The target is a four helix bundle protein from an Acidobacteriota bacterium. Its sequence, possibly one domain of a larger protein, is: MTHERRITDFKDLEVWRAARVLRSEMYRVAGSLPDFEKFGLASQLRRAATSVTPNIAEGFGRFGYQENIQFCRQARGSIFELRDHLTTCVDQGYLELSEAKRLDSMAQRVAQILNGYLRSTLKLKMQKES

The binder is an antibody Fv, which starts as: VH: EVQLVQSGAEVKKPGESLNISCKASGYTFTNYFIAWVRQLPGKGLEWMGIIYTGKSDTRYSPSFQGQVTISADKSISTAYLQWRSLKASDSAVYYCARREKKYFIYDLWGRGTLVTVSS VL: QSVLTQPPSVSGAPGQRVTISCAGSSSNVGGRSDFYWYQQLPGTAPKLLIYGNDERPSGVPDRFSGSKSGTSASLAITGLQAEDEADYYCQSTDSSVGNIAVFGTGTKVTVL

A model of the two together, with the target as the first chain:
Amino acid sequence: MTHERRITDFKDLEVWRAARVLRSEMYRVAGSLPDFEKFGLASQLRRAATSVTPNIAEGFGRFGYQENIQFCRQARGSIFELRDHLTTCVDQGYLELSEAKRLDSMAQRVAQILNGYLRSTLKLKMQKES
Amino acid sequence: EVQLVQSGAEVKKPGESLNISCKASGYTFTNYFIAWVRQLPGKGLEWMGIIYTGKSDTRYSPSFQGQVTISADKSISTAYLQWRSLKASDSAVYYCARREKKYFIYDLWGRGTLVTVSS
Amino acid sequence: QSVLTQPPSVSGAPGQRVTISCAGSSSNVGGRSDFYWYQQLPGTAPKLLIYGNDERPSGVPDRFSGSKSGTSASLAITGLQAEDEADYYCQSTDSSVGNIAVFGTGTKVTVL
């Protein structure tokens, strides 16, 4: 007899696990930038990267579906900010175009998973309220 | 003409200082970066470091950190490689090469500067 | 120390095909970056031969081709000619130490 894995913590969420990997990659990119960017682009990369996962986790911990949706939307905004910063990394010559494309695809994949989580949460909210 | 012109061959003694140069012409200096590459006699290429010419910031290979200084003068489109105190083990050919920003391509190389350090 | 390993030498007769391997030691050396190839004729500076894993600059014959697989790359020379006798270096990036460049150990191609 087999049992399906259950979501019992935010760490069980596929979106959180994918966002964690993205965060690690963005920290690696930030650490690879020249000292000129220490308080500029590198700082902004780390800030946006560390905004994705805690918004997902905080949304999971909220009592209401609407609050969860709002935190997930904030997480999505931070994913798109990271995608913009990658374009700056290429334009400034800090990051190879092929690597930036790979990282952009990773960020887009996280956003796709997040959009699915949002749709499921919205569906549950509408079912509960009907 | 698009080129990198390096300073001439050097014969030095251990303990002496040295500054070799790489002058860019035919393109906008600050649109590309300049790296230095060492080639020991009969050996392969070793990347030493790079200068981000528009910002004058540098990055070194761990093997060369603290061993040499890379710099640039934007007003004369010139990059430099400097030693405070040469060793016999510094005898090599030193190339400068420009790097494109986007593809990390070293598409233009100087002819090399032969440095000989002997007692 | 980050290393891109190449065979020390390969050889072939005129008209033959030779291949040169370039192996990265980890995902941080070659795994996250493109591979580049340089030809160094005796007594001259290196010259770009392949960029972006498989692209040729203008003026490079199509008998030179490159490929990447994971952390490794390969250069193939078909229709080997006497003027191809040179040293060949792959190059990629070490992303663990700030995206610095790493050259391969070099391969001498001998035309028999």
């Amino acid at each position: 007899m087999t049992h399906e894995r259950r979501i019992t913590d935010f760490k069980d969420l596929e979106v959180w696990r994918a966002a964690r990997v993205l965060r690690s990659e963005m920290y690696r990119v930030a650490g690879s930038l020249p000292d000129f960017e220490k308080f500029g682009l590198a700082s902004q990369l780390r800030r946006a990267a560390t905004s994705v996962t805690p918004n997902i986790a905080e949304g999971f911990g909220r009592f209401g579906y609407q609050e969860n949706i709002q935190f997930c939307r904030q997480a999505r905004g931070s994913i798109f900010e990271l995608r913009d910063h990658l374009t700056t990394c290429v334009d400034q010559g800090y990051l190879e175009l092929s690597e930036a494309k790979r990282l952009d695809s990773m960020a887009q994949r996280v956003a796709q998973i997040l959009n699915g989580y949002l749709r499921s949460t919205l569906k549950l909210k509408m079912q509960k309220e009907s | 003409e698009v080129q990198l012109v390096q300073s001439g061959a050097e014969v030095k003694k251990p303990g002496e200082s040295l500054n070799i140069s790489c002058k860019a012409s035919g393109y906008t200096f600050t649109n590309y970066f300049i790296a230095w590459v060492r080639q020991l006699p009969g050996k392969g290429l070793e990347w030493m470091g790079i200068i981000y010419t528009g910002k004058s910031d540098t990055r070194y290979s761990p093997s060369f950190q603290g061993q040499v200084t890379i710099s640039a003068d934007k007003s004369i489109s010139t990059a430099y490689l400097q030693w405070r105190s040469l060793k016999a083990s510094d005898s090599a050919v030193y190339y400068c090469a420009r790097r494109e920003k986007k593809y990390f391509i070293y598409d233009l190389w100087g002819r090399g500067t032969l440095v000989t350090v002997s007692s | 120390q980050s290393v891109l390993t190449q065979p020390p030498s390969v050889s072939g007769a005129p008209g033959q095909r030779v291949t040169i391997s370039c192996a990265g030691s980890s995902s941080n050396v070659g795994g996250r970056s493109d591979f580049y190839w340089y030809q160094q004729l005796p007594g001259t500076a290196p010259k770009l031969l392949i960029y972006g894993n498989d692209e040729r600059p203008s003026g490079v014959p199509d008998r030179f081709s490159g490929s990447k697989s994971g952390t490794s790359a390969s250069l193939a020379i078909t229709g080997l000619q006497a003027e191809d006798e040179a040293d060949y270096y792959c190059q990629s990036t070490d992303s663990s130490v700030g995206n610095i460049a790493v050259f391969g150990t070099g391969t001498k191609v001998t035309v028999l």

The site centres on two target loops, Leu33–Pro34 and Gly93–Glu96, and on flanking helical residues including Glu25, Arg28, Phe36, Gln92 and Leu97. Antibody residues are marked HC (heavy chain) or LC (light chain) and numbered sequentially along each chain; unmarked residues belong to the target. All structures and effects on binding here come from computation, not experiment.

## Round 1: HC Y52P

HC Y52P is predicted to be neutral. The tyrosine in CDR-H2 rests against Pro34, whereas proline makes no lasting contact, and HC Arg59 loses its hydrogen bond to the Leu33 backbone. These contacts appear dispensable in the starting design, which remains the working design.

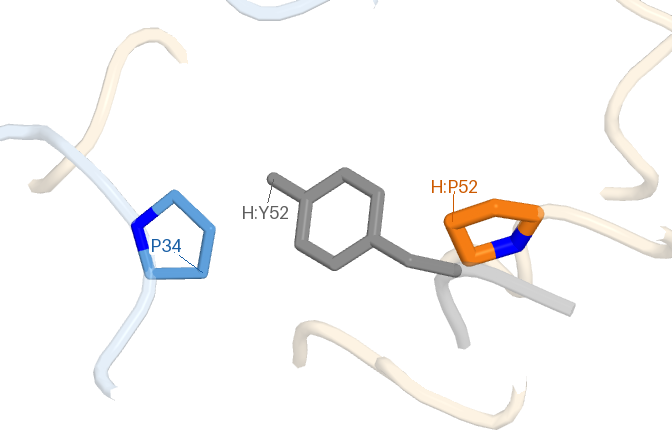
HC Y52P near Pro34, with the old side chain gray, the new one orange and target residues blue. In every panel, a dashed line is a polar contact in that particular model; the discussion ignores those that don't recur across predictions.

## Round 2: LC V29S/S95T

With LC V29S/S95T, predicted binding is unchanged. Neither valine nor serine at LC 29 engages the target, and threonine at LC 95 only grazes Arg28, as serine does. Such peripheral changes plausibly matter little, and neither is kept.

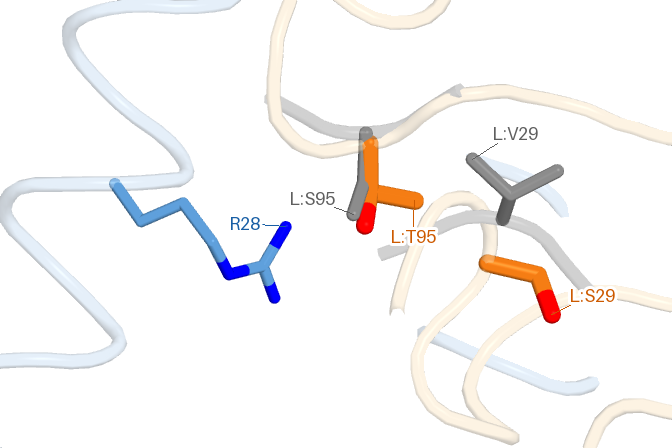
LC V29S/S95T, shown with Arg28.

## Round 3: HC R59Y and LC D34Y

HC R59Y with LC D34Y is predicted to be tolerated. HC Tyr59 leans on Ser32, giving up arginine's hydrogen bonds to the Ser32 and Leu33 backbone. LC Tyr34 removes an acid close to Glu96 and keeps the backbone hydrogen bond there, but trades a hydrogen bond to Ser98 for packing. Gains and losses may cancel, and the working design stays as it is.

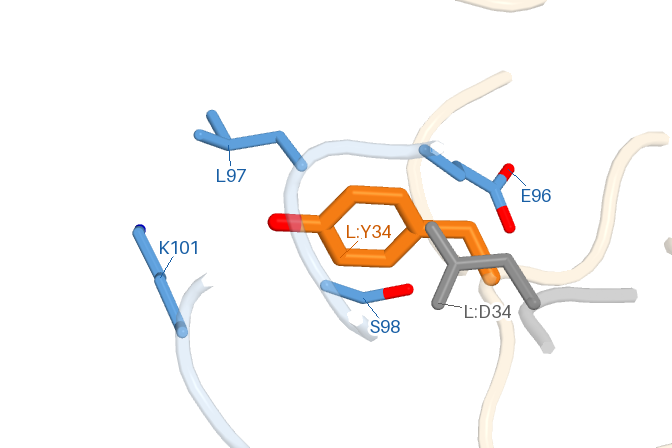
LC D34Y beside Glu96, Leu97 and Ser98.

## Round 4: HC D57R

The HC D57R variant is predicted to bind much more tightly. Aspartate at this CDR-H2 position touches Pro34 and hydrogen bonds to the backbone of Asp35 and Phe36. Arginine instead lies against Phe36, while HC Tyr52 also reaches Phe36 and HC Arg59 meets Pro34.

Arginine's flat, cationic tip suits aromatic rings, and a positive charge may sit better near Asp35 and Glu37, although no salt bridge appears. This becomes the working design.

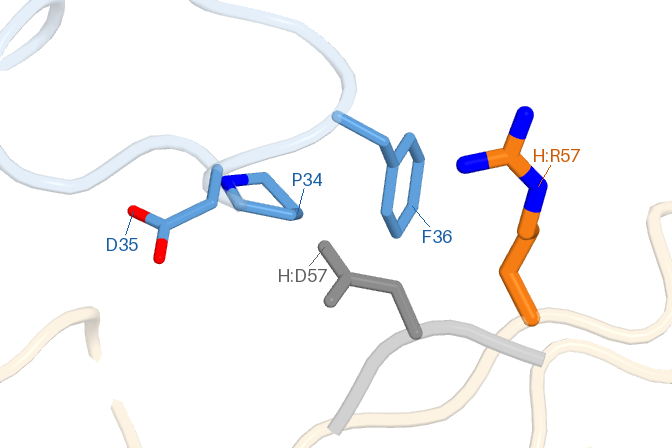
HC D57R beside Pro34, Asp35 and Phe36.

## Round 5: HC R99N

HC R99N is predicted to be deleterious. The CDR-H3 arginine hydrogen bonds to the Gly93 backbone, which the shorter asparagine apparently cannot reach. LC Asn99 picks up a bond to that backbone and HC Lys55 gains one to Tyr94, but these seem insufficient compensation. The arginine stays.

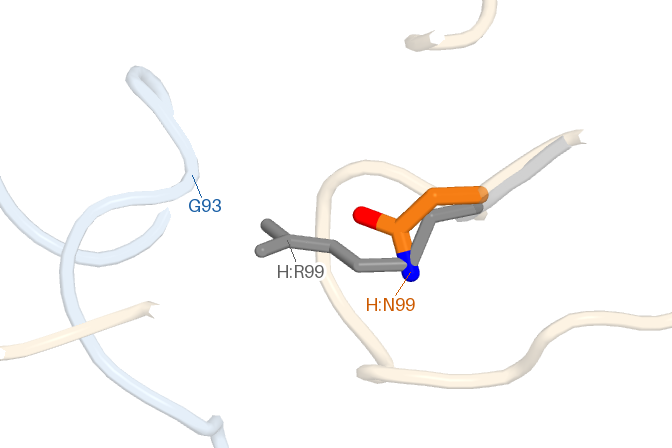
HC R99N, shown with Gly93.

## Round 6: HC R59Q

HC R59Q leaves predicted binding unchanged. Glutamine retains the contact with Pro34 but drops the hydrogen bonds to Ser32 and Leu33, while HC Phe104 gains contact with Tyr94. As in round 3, those bonds look expendable. The replacement is not adopted.

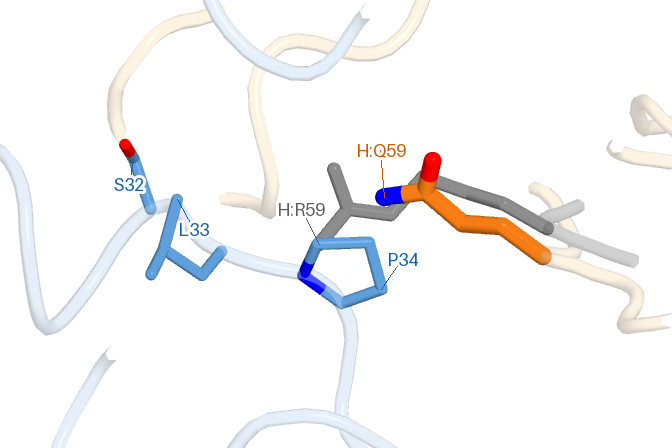
HC R59Q beside Ser32, Leu33 and Pro34.

## Round 7: HC G54D/Y106F

Predicted binding is improved by HC G54D/Y106F. Glycine at HC 54 makes no regular contact and aspartate merely brushes Gln92, while neither aromatic residue at HC 106 engages the target. The contacts do not explain the gain, and neither replacement can be credited alone. Both enter the working design.

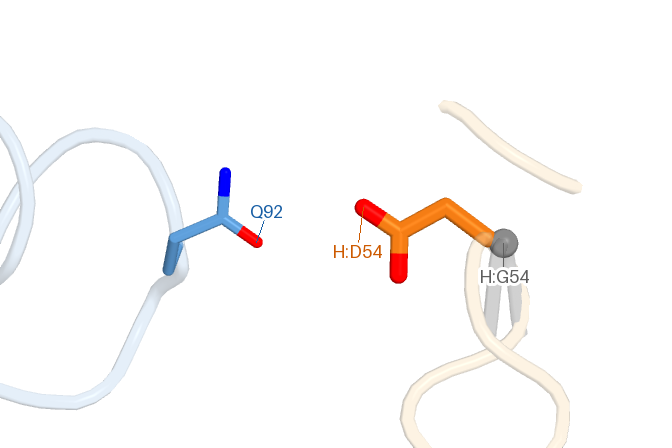
HC G54D, shown with Gln92.

## Round 8: LC R32D

LC R32D is predicted to be damaging. The CDR-L1 arginine forms a salt bridge with Glu25 and rests on Arg28, despite the like charges of Arg28 and Arg102. Aspartate pairs with Arg102 but sits close to Glu25 and Glu99, and HC Phe104 loses contact with Gly93. Repulsion from the glutamates may outweigh the new salt bridge. Arginine is retained.

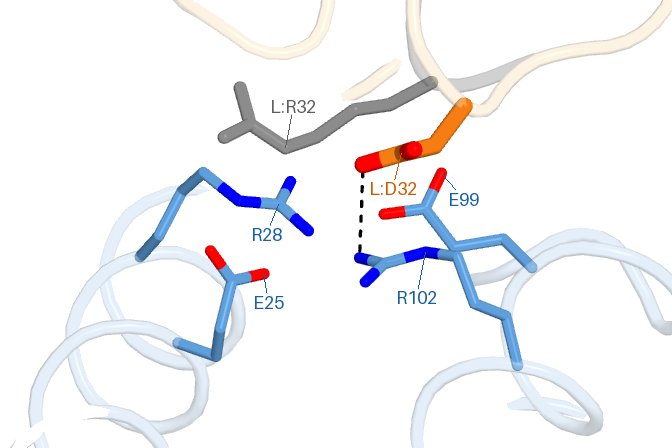
LC R32D among Glu25, Arg28, Glu99 and Arg102.

## Round 9: LC R32Y

LC R32Y is predicted to be tolerated. Tyrosine lies against Arg28 and Glu99, shedding both the Glu25 salt bridge and the nearby like charges. This suggests that round 8 suffers more from adding a short acid than from losing arginine. The working design is unchanged.

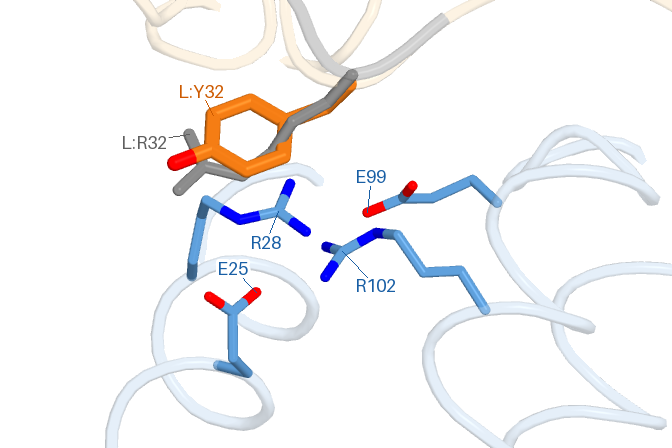
LC R32Y among Glu25, Arg28, Glu99 and Arg102.

## Round 10: HC Y52I/F104I

HC Y52I/F104I is predicted to be severely damaging. In the working design, HC Tyr52 covers Pro34, Phe36 and Tyr94, and HC Phe104 in CDR-H3 lies along Gly93 through Glu96. The variant has no reliable modelled binding arrangement, so its contacts are unknown. Branched isoleucines may be poor substitutes for broad rings, but either could be responsible, and both are discarded.

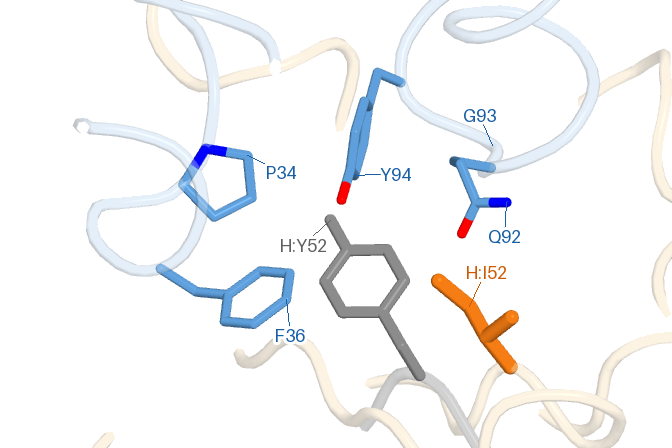
HC Y52I, shown with Pro34, Phe36 and Tyr94.

## Round 11: HC R59F and LC G98R

Combining HC R59F with LC G98R reduces predicted binding. HC Phe59 gives up all of arginine's contacts with Ser32 through Pro34. In CDR-L3, where glycine only skims Ser32, LC Arg98 presses against it and forms a salt bridge with Asp35. A new ion pair therefore guarantees no net gain, though the cost cannot be assigned to either replacement. Neither is kept.

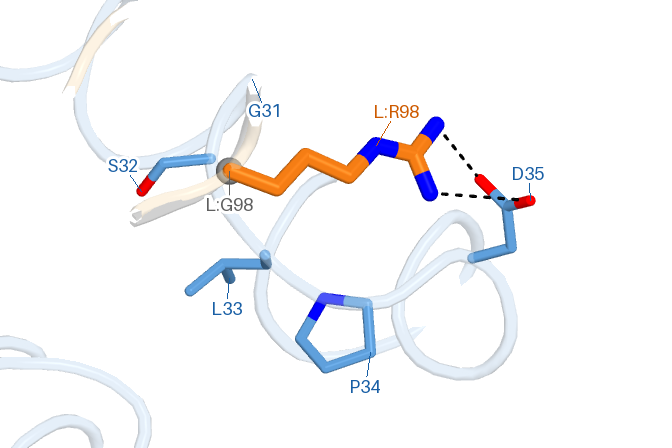
LC G98R beside Ser32, Pro34 and Asp35.

## Round 12: HC Y52L and LC G98L

With HC Y52L and LC G98L, the antibody is predicted to bind far more weakly. HC Leu52 only grazes the Pro34, Phe36 and Tyr94 patch that tyrosine covers. LC Leu98 adds packing against Ser32 and Leu95, but LC Asn99 loses its hydrogen bond to Ser32 and HC Phe33 leaves Gln92.

HC Tyr52 may matter more than in round 1, now that its contacts are broader. Alternatively, bulk at LC 98 may be disruptive, which would also fit round 11. The pair is dropped.

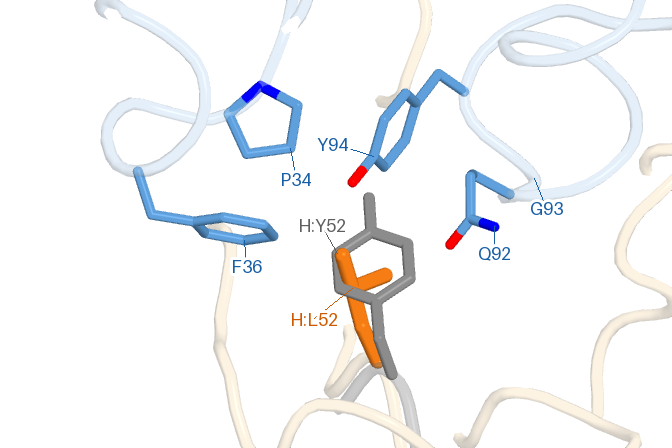
HC Y52L beside Pro34, Phe36 and Tyr94.

## Round 13: HC F33Q/R59Y

Predicted binding is sharply reduced by HC F33Q/R59Y. The CDR-H1 phenylalanine sits against Gln92 and Gly93, which glutamine scarcely reaches, and HC Tyr59 keeps only a faint contact with Ser32. HC Tyr52 also loses Pro34 and Phe36, and HC Lys55 loses Phe36. Because HC R59Y is tolerated in round 3, losing the ring is the likelier cause, although the background differs. Neither replacement is adopted.

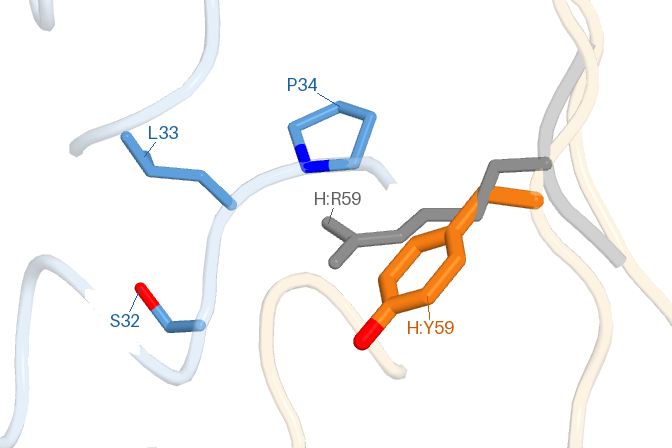
HC R59Y beside Ser32, Leu33 and Pro34.

## Round 14: LC Y36R

LC Y36R is predicted to be advantageous. Tyrosine's hydrogen bond to Glu96 becomes a salt bridge, and HC Lys101 gains contact with Gly93. A positive charge plausibly suits this spot, where Glu96 also has the acidic LC Asp34 nearby. The replacement joins the working design.

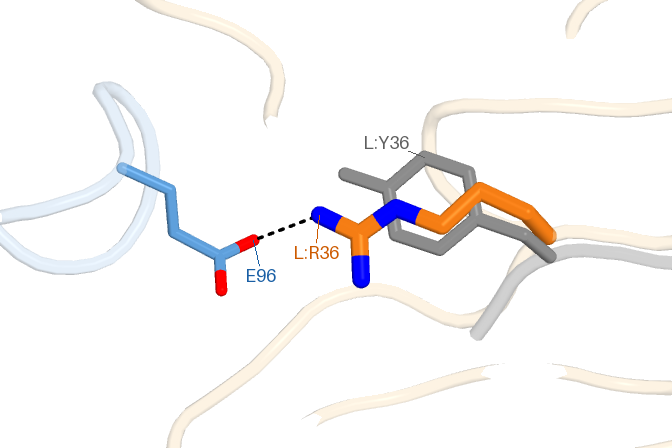
LC Y36R beside Glu96.

## Round 15: HC F33D/K55F

The HC F33D/K55F variant is predicted to bind more weakly. Aspartate at HC 33 abandons the ring's contacts with Gln92 and Gly93. HC Phe55 still meets Phe36 but cannot make lysine's hydrogen bond to Gln92. Either loss could contribute, and the working design stands.

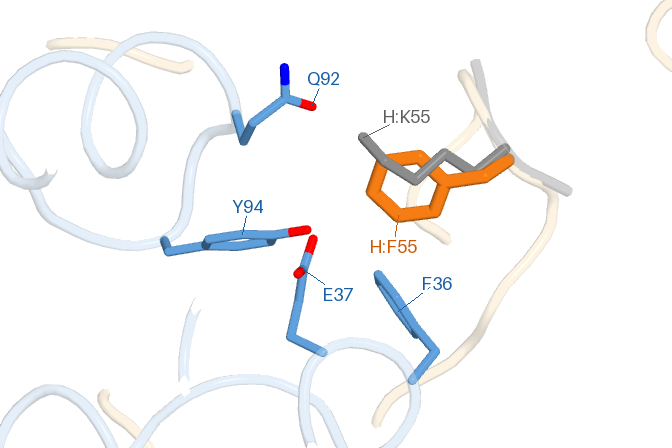
HC F33D/K55F, showing the HC 55 replacement near Phe36, Glu37, Gln92 and Tyr94.

## The final design and what the target wants

The best design carries HC G54D/D57R/Y106F and LC Y36R. It has a confidently modelled interface and is predicted to bind much more tightly than the starting antibody: VH: EVQLVQSGAEVKKPGESLNISCKASGYTFTNYFIAWVRQLPGKGLEWMGIIYTDKSRTRYSPSFQGQVTISADKSISTAYLQWRSLKASDSAVYYCARREKKYFIFDLWGRGTLVTVSS VL: QSVLTQPPSVSGAPGQRVTISCAGSSSNVGGRSDFRWYQQLPGTAPKLLIYGNDERPSGVPDRFSGSKSGTSASLAITGLQAEDEADYYCQSTDSSVGNIAVFGTGTKVTVL

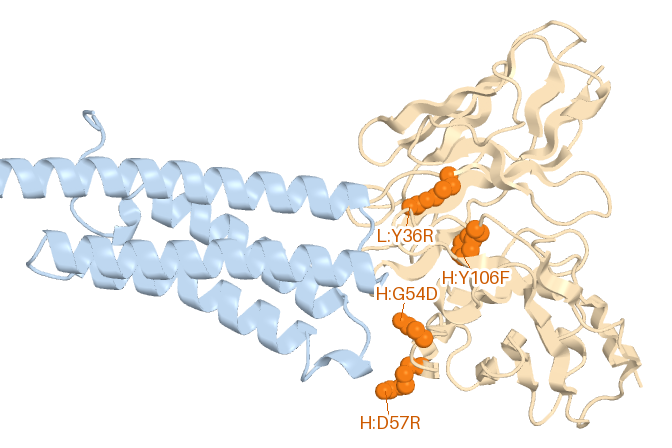
The final complex, with the target pale blue, the binder pale orange and side chains that differ from the start as orange spheres.

The predictions favor arginine at HC 57 against Phe36, at HC 99 reaching the Gly93 backbone, and at LC 36 paired with Glu96. Each is supported by a single replacement. HC Asp54 and HC Phe106 are favored together, for unclear reasons.

They also favor keeping the rings of HC Phe33, HC Tyr52 and HC Phe104 over the two target loops, though the evidence comes from paired replacements, and HC Tyr52 is dispensable in the starting design. HC Lys102 and HC Tyr103 contact Leu97 but remain untested.

There is latitude at HC 59, which accepts glutamine, and at LC 32, which accepts tyrosine. The predictions argue against aspartate at HC 57 or LC 32, against shortening HC Arg99 to asparagine and, less certainly, against polar residues at HC 33 or bulky ones at LC 98.